Student: A tryptophan sits among tyrosines and acidic side chains at this site on a Colicin D immunity protein domain-containing protein from Bacillaceae.

The target sequence is: MDDLLRCVKGYLEGDLLPERFSYDFLAMYVSHFDDGDLAERYIDALDDISEACGWYEPNPDHRKDYKDYIGEEELKQVVQEKYQAIKSLLDKST

The starting 84-residue minibinder is: MRRRRERRIERFVRFGRDRLKAALARFEKNGEPFSRLEILFAKELARRFFGMDAEELARLFKEILKSKESFAYFLRLLLSKIDQ

Folding the sequences together gives this model.
């Protein structure tokens, strides 16, 4: 869990490029897949981030293959929104 | 609870399958190489659909990644398995 959130924070702070972030997040997300670790209250936000990573395609010519592929701008918007939602939930529980 | 996990897995499989089909079509049309993300999806789907452990995956992928033709052949087998 903390690994996923550290990855998101690193991306939003500019420490990871979008292509590296989307790869690293998905790799860690699938390692938690059958695990009981993911808290149910955050899981929707993490699922949304993983979906955005799954649709992120850095090559604009390849984005023509499916209408649902997204670029860097939409990836960042989704990640910022969902990370803010997770932070809000964490602040309430303290 | 079980239905949410099943929907999550189905969504991931759909993303992986769709990306691998598109990548294979590009390879077949004009020989474009496969990305790291496409290799990630192939590994995770092979784990789930062929029941491979980490050691088996490592040995297999070491061999099939020696050429894009070998990897493309494996993708055809994997996609056929997924579509069953």
């Amino acid at each position: 869990m903390d690994d996923l959130l550290r990855c998101v924070k690193g991306y939003l702070e500019g420490d990871l490029l979008p292509e590296r972030f989307s790869y690293d997040f998905l790799a860690m997300y699938v390692s938690h897949f059958d695990d009981g670790d993911l808290a149910e209250r955050y899981i929707d936000a993490l699922d949304d981030i993983s979906e955005a990573c799954g649709w992120y395609e850095p090559n604009p010519d390849h984005r023509k293959d499916y209408k649902d592929y997204i670029g860097e701008e939409e990836l960042k918007q989704v990640v910022q929104e969902k990370y803010q939602a997770i932070k809000s939930l964490l602040d309430k529980s303290t | 609870m079980r239905r949410r996990r099943e929907r999550r897995i189905e969504r991931f499989v759909r993303f992986g399958r769709d990306r691998l089909k598109a990548a294979l079509a590009r390879f077949e049309k004009n020989g474009e190489p496969f990305s790291r993300l496409e290799i990630l999806f192939a590994k995770e789907l092979a784990r789930r659909f062929f029941g491979m452990d980490a050691e088996e995956l490592a040995r297999l992928f070491k061999e099939i990644l020696k050429s894009k033709e070998s990897f493309a052949y494996f993708l055809r087998l994997l996609l056929s398995k997924i579509d069953q």

Tutor: All structures and outcomes here are computed, with no experiment to confirm them. Each trial makes replacements in the baseline, the best binder so far.

Student: Binder Leu40 rests against target Tyr23, Leu26 and Ala27. Does Leu40Met make the binder attach better?

Tutor: No, it is predicted to attach about as before, so the baseline stands. Methionine reaches the same residues, probably because it is similarly sized and hydrophobic.

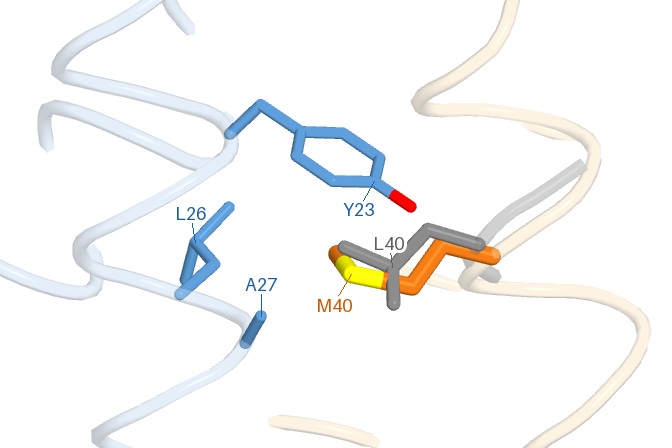
Leu40Met beside target Tyr23, Leu26 and Ala27, with the old side chain gray, the new orange and target residues blue. Throughout, dashed lines are the polar contacts of just the one model drawn; a bond that most other predictions lack is treated as absent in the text.

Student: Binder Arg19 hydrogen-bonds to the target backbone at Gly54 and Tyr56, pairs with Glu57 and touches Tyr69. Is binding preserved, improved or reduced by Arg19Gly with Leu40Arg?

Tutor: Greatly reduced in the prediction, and no reliable pose emerges. Glycine removes the side chain and may loosen the first helix, though neither replacement is isolated.

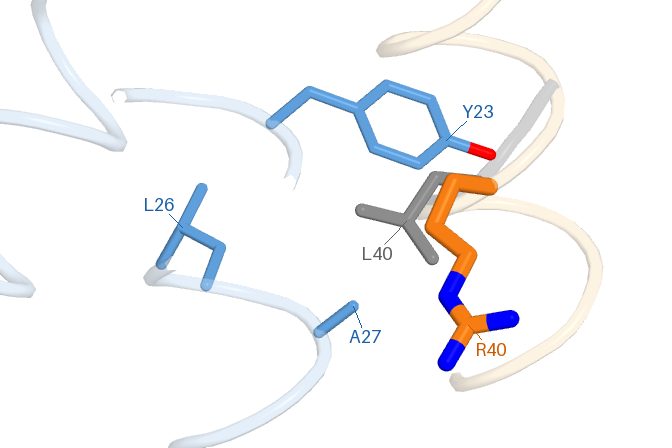
Leu40Arg beside target Tyr23, Leu26 and Ala27.

Student: Binder Leu37 touches target Tyr23. Does Leu37Ser weaken the hold?

Tutor: No, the modelled hold is about the same, and the baseline stays. Serine only grazes that tyrosine, suggesting the contact is dispensable.

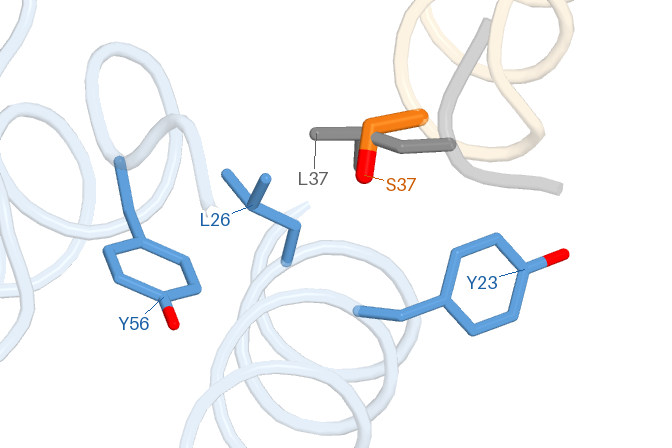
Leu37Ser near target Tyr23, Leu26 and Tyr56.

Student: Binder Arg4 pairs with target Glu40 and Asp44, while binder Arg36 meets target Tyr23. Is Arg4Ala, Arg19Tyr, Arg36Pro and Leu40Arg together better, worse or the same?

Tutor: Predicted binding is about the same, so none is kept. Binder Tyr19 lies on target Gly54, and binder Arg40 hydrogen-bonds to target Ala27's backbone. These contacts may offset the lost salt bridges.

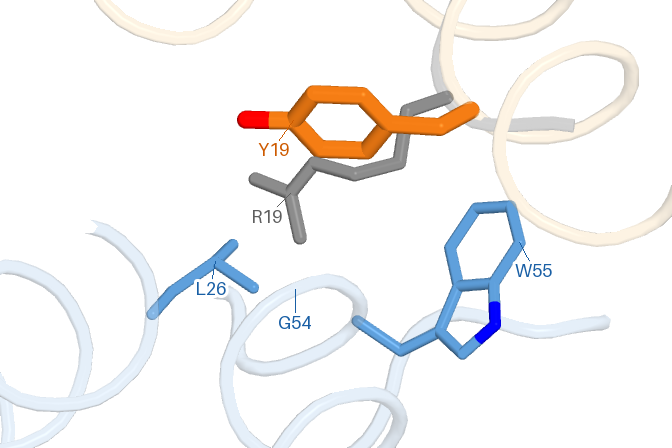
Arg19Tyr near target Leu26, Gly54 and Trp55, with the old binder overlaid on the new pose.

Student: Binder Ile9 touches target Phe33, and binder Asp18 touches target Tyr66. Do Arg5Leu, Ile9Asn, Asp18Ile and Arg36Trp improve attachment?

Tutor: No, computed attachment is much as before, leaving the baseline unchanged. Binder Ile18 adds target Trp55 while Asn9 scarcely reaches target Phe33, so gains and losses may cancel.

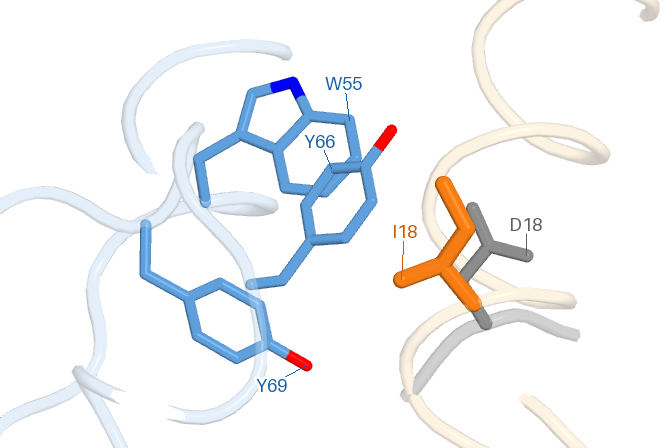
Asp18Ile beside target Trp55, Tyr66 and Tyr69.

Student: Binder Phe12 covers target Val30 and Phe33, and binder Phe15 covers target Glu51, Gly54 and Trp55. What happens to binding with Arg4His, Phe12Tyr, Phe15Tyr and Leu40Ile?

Tutor: It is predicted to fall, and the pose is uncertain. The added hydroxyls may be costly to bury, but any of the four could be responsible.

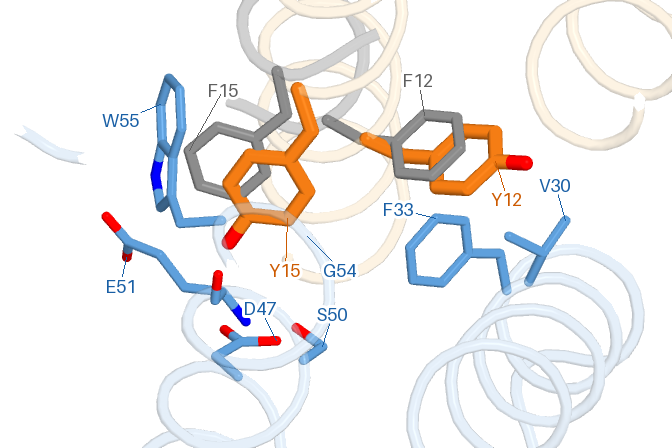
Phe15Tyr and Phe12Tyr near target Val30, Phe33, Glu51 and Trp55.

Student: Does Phe12Gln alone, at that same patch, reduce the hold?

Tutor: Yes, the expected hold is weaker, with no dependable pose. A polar amide probably substitutes poorly for a ring against hydrophobic target Val30 and Phe33.

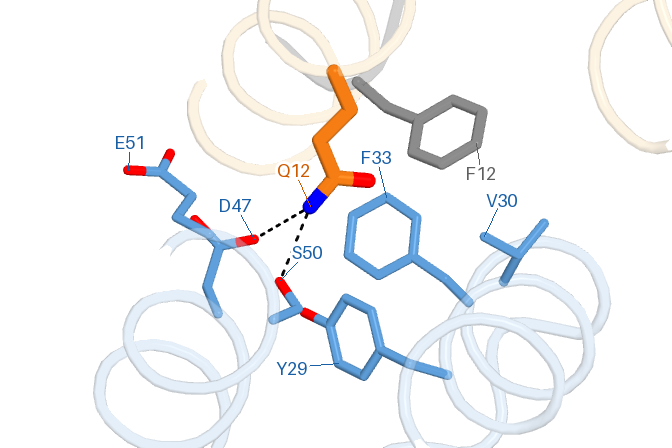
Phe12Gln near target Tyr29, Val30 and Phe33.

Student: Binder Asp18 still leans on target Tyr66. Is Asp18Ser better, worse or the same?

Tutor: Far better for predicted binding, and it becomes the baseline. Serine meets target Trp55, and its backbone hydrogen-bonds to target Tyr69. A smaller residue may let this helix settle closer to those rings.

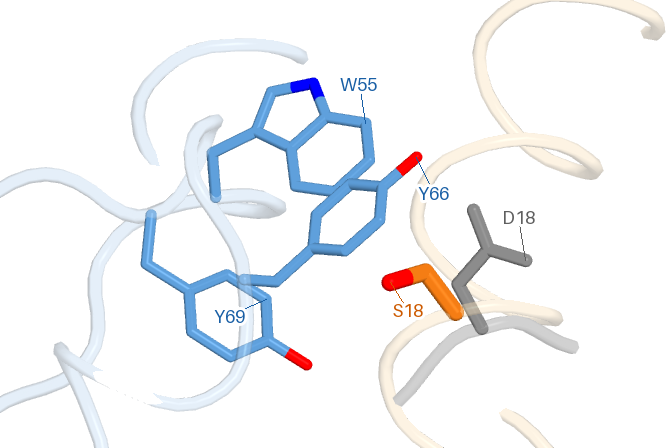
Asp18Ser beside target Trp55, Tyr66 and Tyr69.

Student: Binder Arg14, Glu32 and Phe41 contact target Trp55, His62 and Leu26, respectively. Does the binder attach better with Arg14Tyr, Glu32Thr, Leu40Tyr and Phe41Val?

Tutor: No, it is predicted to attach less well. Binder Thr32 loses the hydrogen bond to target His62, and binder Val41 has no steady partner. Their shorter reach may contribute.

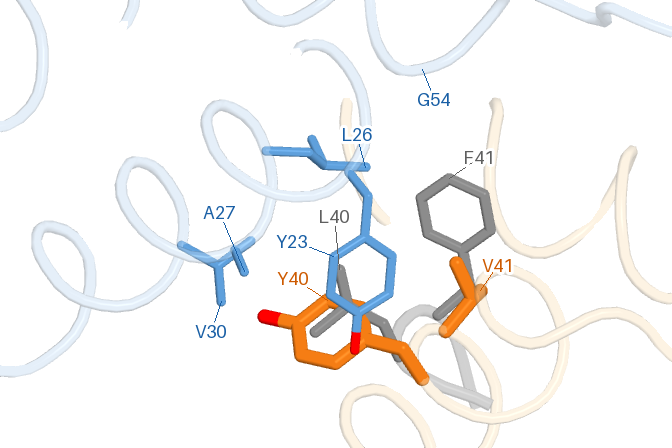
Leu40Tyr and Phe41Val near target Tyr23, Leu26 and Ala27.

Student: Binder Arg8 hydrogen-bonds to target Tyr29 and pairs with Asp47, while binder Arg3 has no regular contact. Do Arg3Ser, Arg8Leu, Phe15Met and Phe41Ile preserve, improve or reduce binding?

Tutor: Modelled binding improves, and all four enter the baseline. Leu8 fits against target Ile43 and Asp47, Met15 against target Gly54 and Trp55, and Ile41 against target Leu26. Binder Arg11 now pairs with target Asp47, perhaps leaving position 8 free for nonpolar packing. The credit belongs to the set.

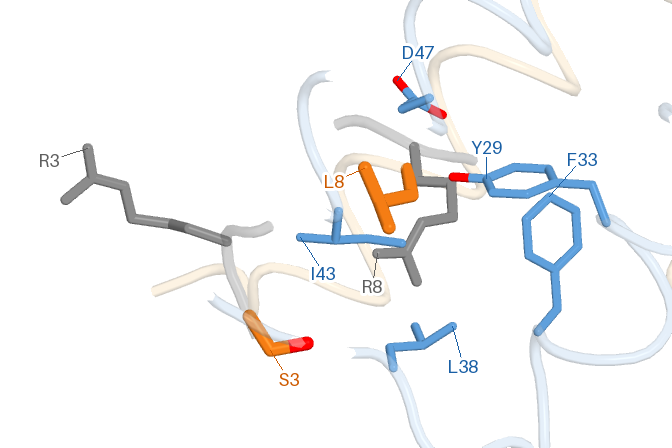
Arg8Leu and Arg3Ser with target Tyr29, Ile43 and Asp47.

Student: Binder Arg4 retains its salt bridges, and binder Ser18 touches target Trp55 and Tyr66. Do Arg4Ile and Ser18Asp loosen the hold?

Tutor: No, the predicted hold becomes firmer, and both are carried forward. Ile4 rests on target Glu40 and Asp18 on target Trp55, while binder Met15 gains target Glu51. The contacts do not readily explain aspartate's successful return; serine's earlier advantage may depend on its surroundings.

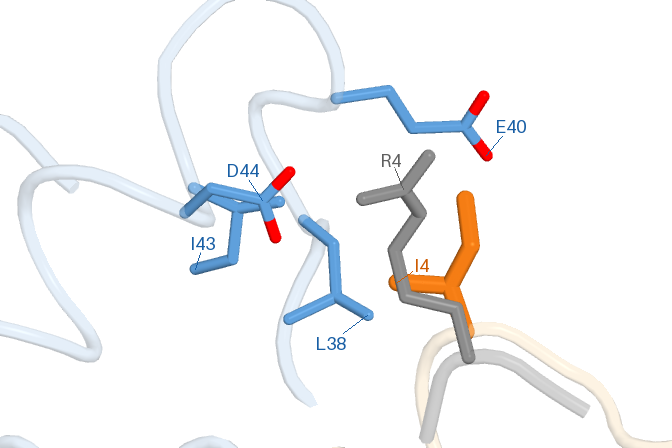
Arg4Ile near target Glu40, Ile43 and Asp44.

Student: Binder Glu38 lies near the likewise negative target Glu57. How does Glu38Asp compare with the baseline?

Tutor: Computed binding is worse. Aspartate makes no lasting contact, and escaping a like charge should help, so the contacts leave this unexplained.

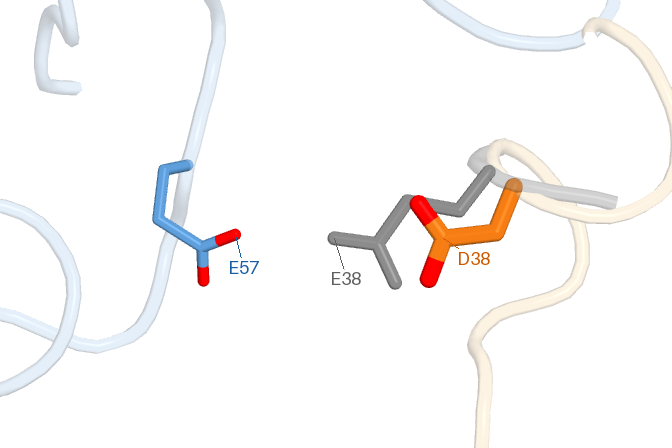
Glu38Asp with target Glu57.

Student: Binder Arg19 keeps its bonds to target Gly54, Tyr56 and Glu57, and binder Ala23 grazes target Tyr69. Do Arg19Lys and Ala23Ile improve attachment?

Tutor: No, predicted attachment is far weaker. Lysine keeps the bond to target Gly54 but loses the other two, plausibly because one amine cannot span what arginine's broad tip does. Still, tyrosine is tolerated here in another combination, and binder Ile23 may share the blame.

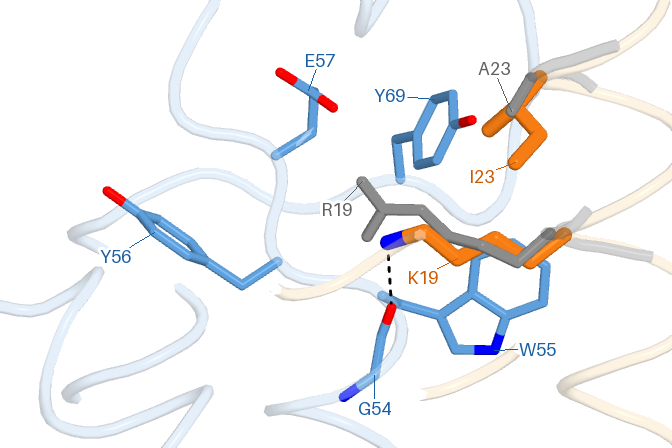
Arg19Lys and Ala23Ile near target Gly54, Tyr56, Glu57 and Tyr69.

Student: Binder Met15 lies across target Glu51, Gly54 and Trp55, and binder Ile41 meets target Leu26. Is binding preserved, improved or reduced by Met15Glu with Ile41Met?

Tutor: Sharply reduced in the prediction. The pose shifts, and neither new residue stays in contact. Glutamate probably suits this spot poorly, since target Glu51 is also negative, though Ile41Met may contribute.

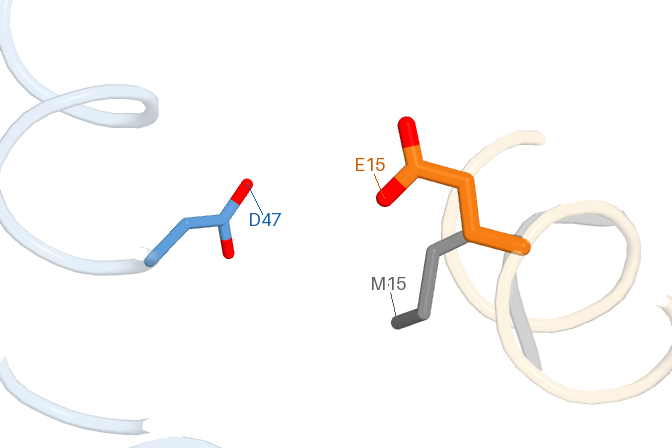
Met15Glu with target Asp47, the old binder overlaid on the new pose.

Student: Binder Arg11 pairs with target Asp47, Asp48 and Glu51, and binder Arg47 and Arg48 with target Asp34. Do Arg11Tyr, Met15Ile, Arg47Lys and Arg48Tyr reduce the hold?

Tutor: Yes, the modelled hold drops greatly. Binder Ile15 and Lys47 keep their partners, but both new tyrosines forfeit the salt bridges. Leaving the target's acidic cluster without binder Arg11 is a plausible cause.

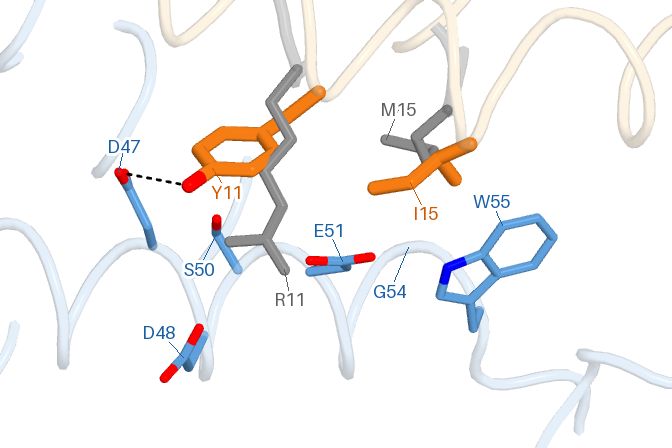
Arg11Tyr and Met15Ile near target Asp47, Asp48, Glu51 and Trp55.

Student: Binder Arg48 also touches target Phe33. Is Arg48Leu alone better, worse or the same?

Tutor: Expected binding is about the same, so the baseline stays. Leucine loses both contacts at little apparent cost, which points suspicion in the previous trial further toward Arg11Tyr.

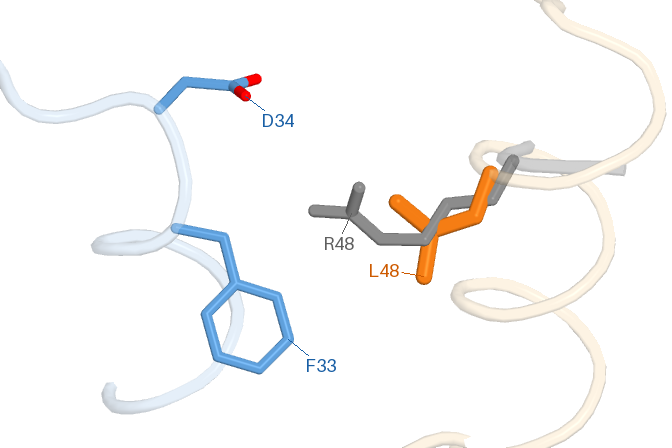
Arg48Leu near target Phe33 and Asp34.

Student: Binder Arg26 rests on target His62, and binder Arg36 on target Tyr23. Does the binder attach better with Arg26Ala, Arg36Glu, Glu38Gln and Ile41Leu?

Tutor: No, it is predicted to attach far less well, with no trustworthy pose. Losing positive charge against an acidic target may matter, but the replacements cannot be separated.

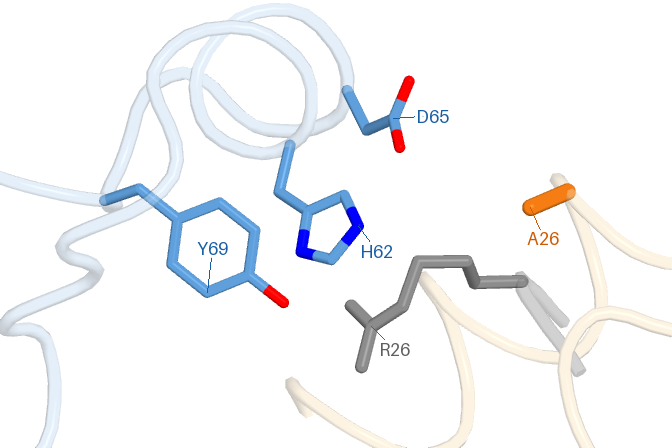
Arg26Ala near target His62, Asp65 and Tyr69, with the variant overlaid on the earlier design's pose.

Student: Which design is best overall?

Tutor: The one carrying Arg3Ser, Arg4Ile, Arg8Leu, Phe15Met and Phe41Ile, with position 18 back at aspartate. It has a confidently modelled interface and far better predicted binding than the start.

Its sequence is: MRSIRERLIERFVRMGRDRLKAALARFEKNGEPFSRLEILIAKELARRFFGMDAEELARLFKEILKSKESFAYFLRLLLSKIDQ

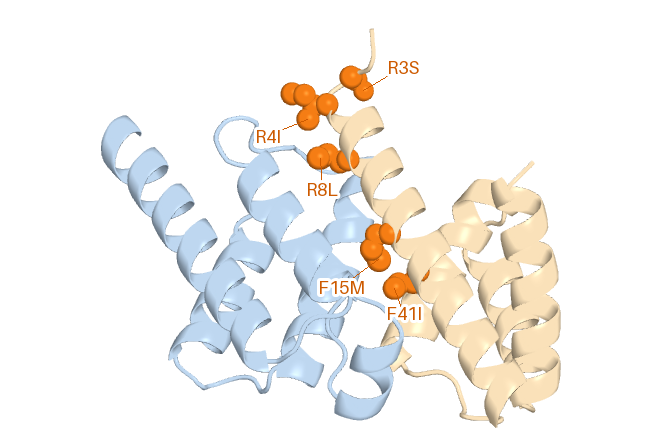
The final complex, with the target pale blue, the binder pale orange and side chains that differ from the start as orange spheres.

Student: What does this target want from a binder?

Tutor: The predictions favor a first helix with a nonpolar face: Leu8 against target Ile43, Phe12 against target Leu26, Val30 and Phe33, and Met15 against target Gly54 and Trp55. Alongside these they favor arginines, with Arg11 at the target's acidic cluster and Arg19 at its backbone and Glu57. The binder's second helix adds hydrophobic Leu40 and Ile41 over target Leu26, while binder positions 37 and 48 appear tolerant.

They disfavor glutamine at binder position 12 and aspartate at 38. Less certainly, because those replacements come in groups, they argue against an acid at 15, glycine or lysine at 19, and giving up the positive charge at 11.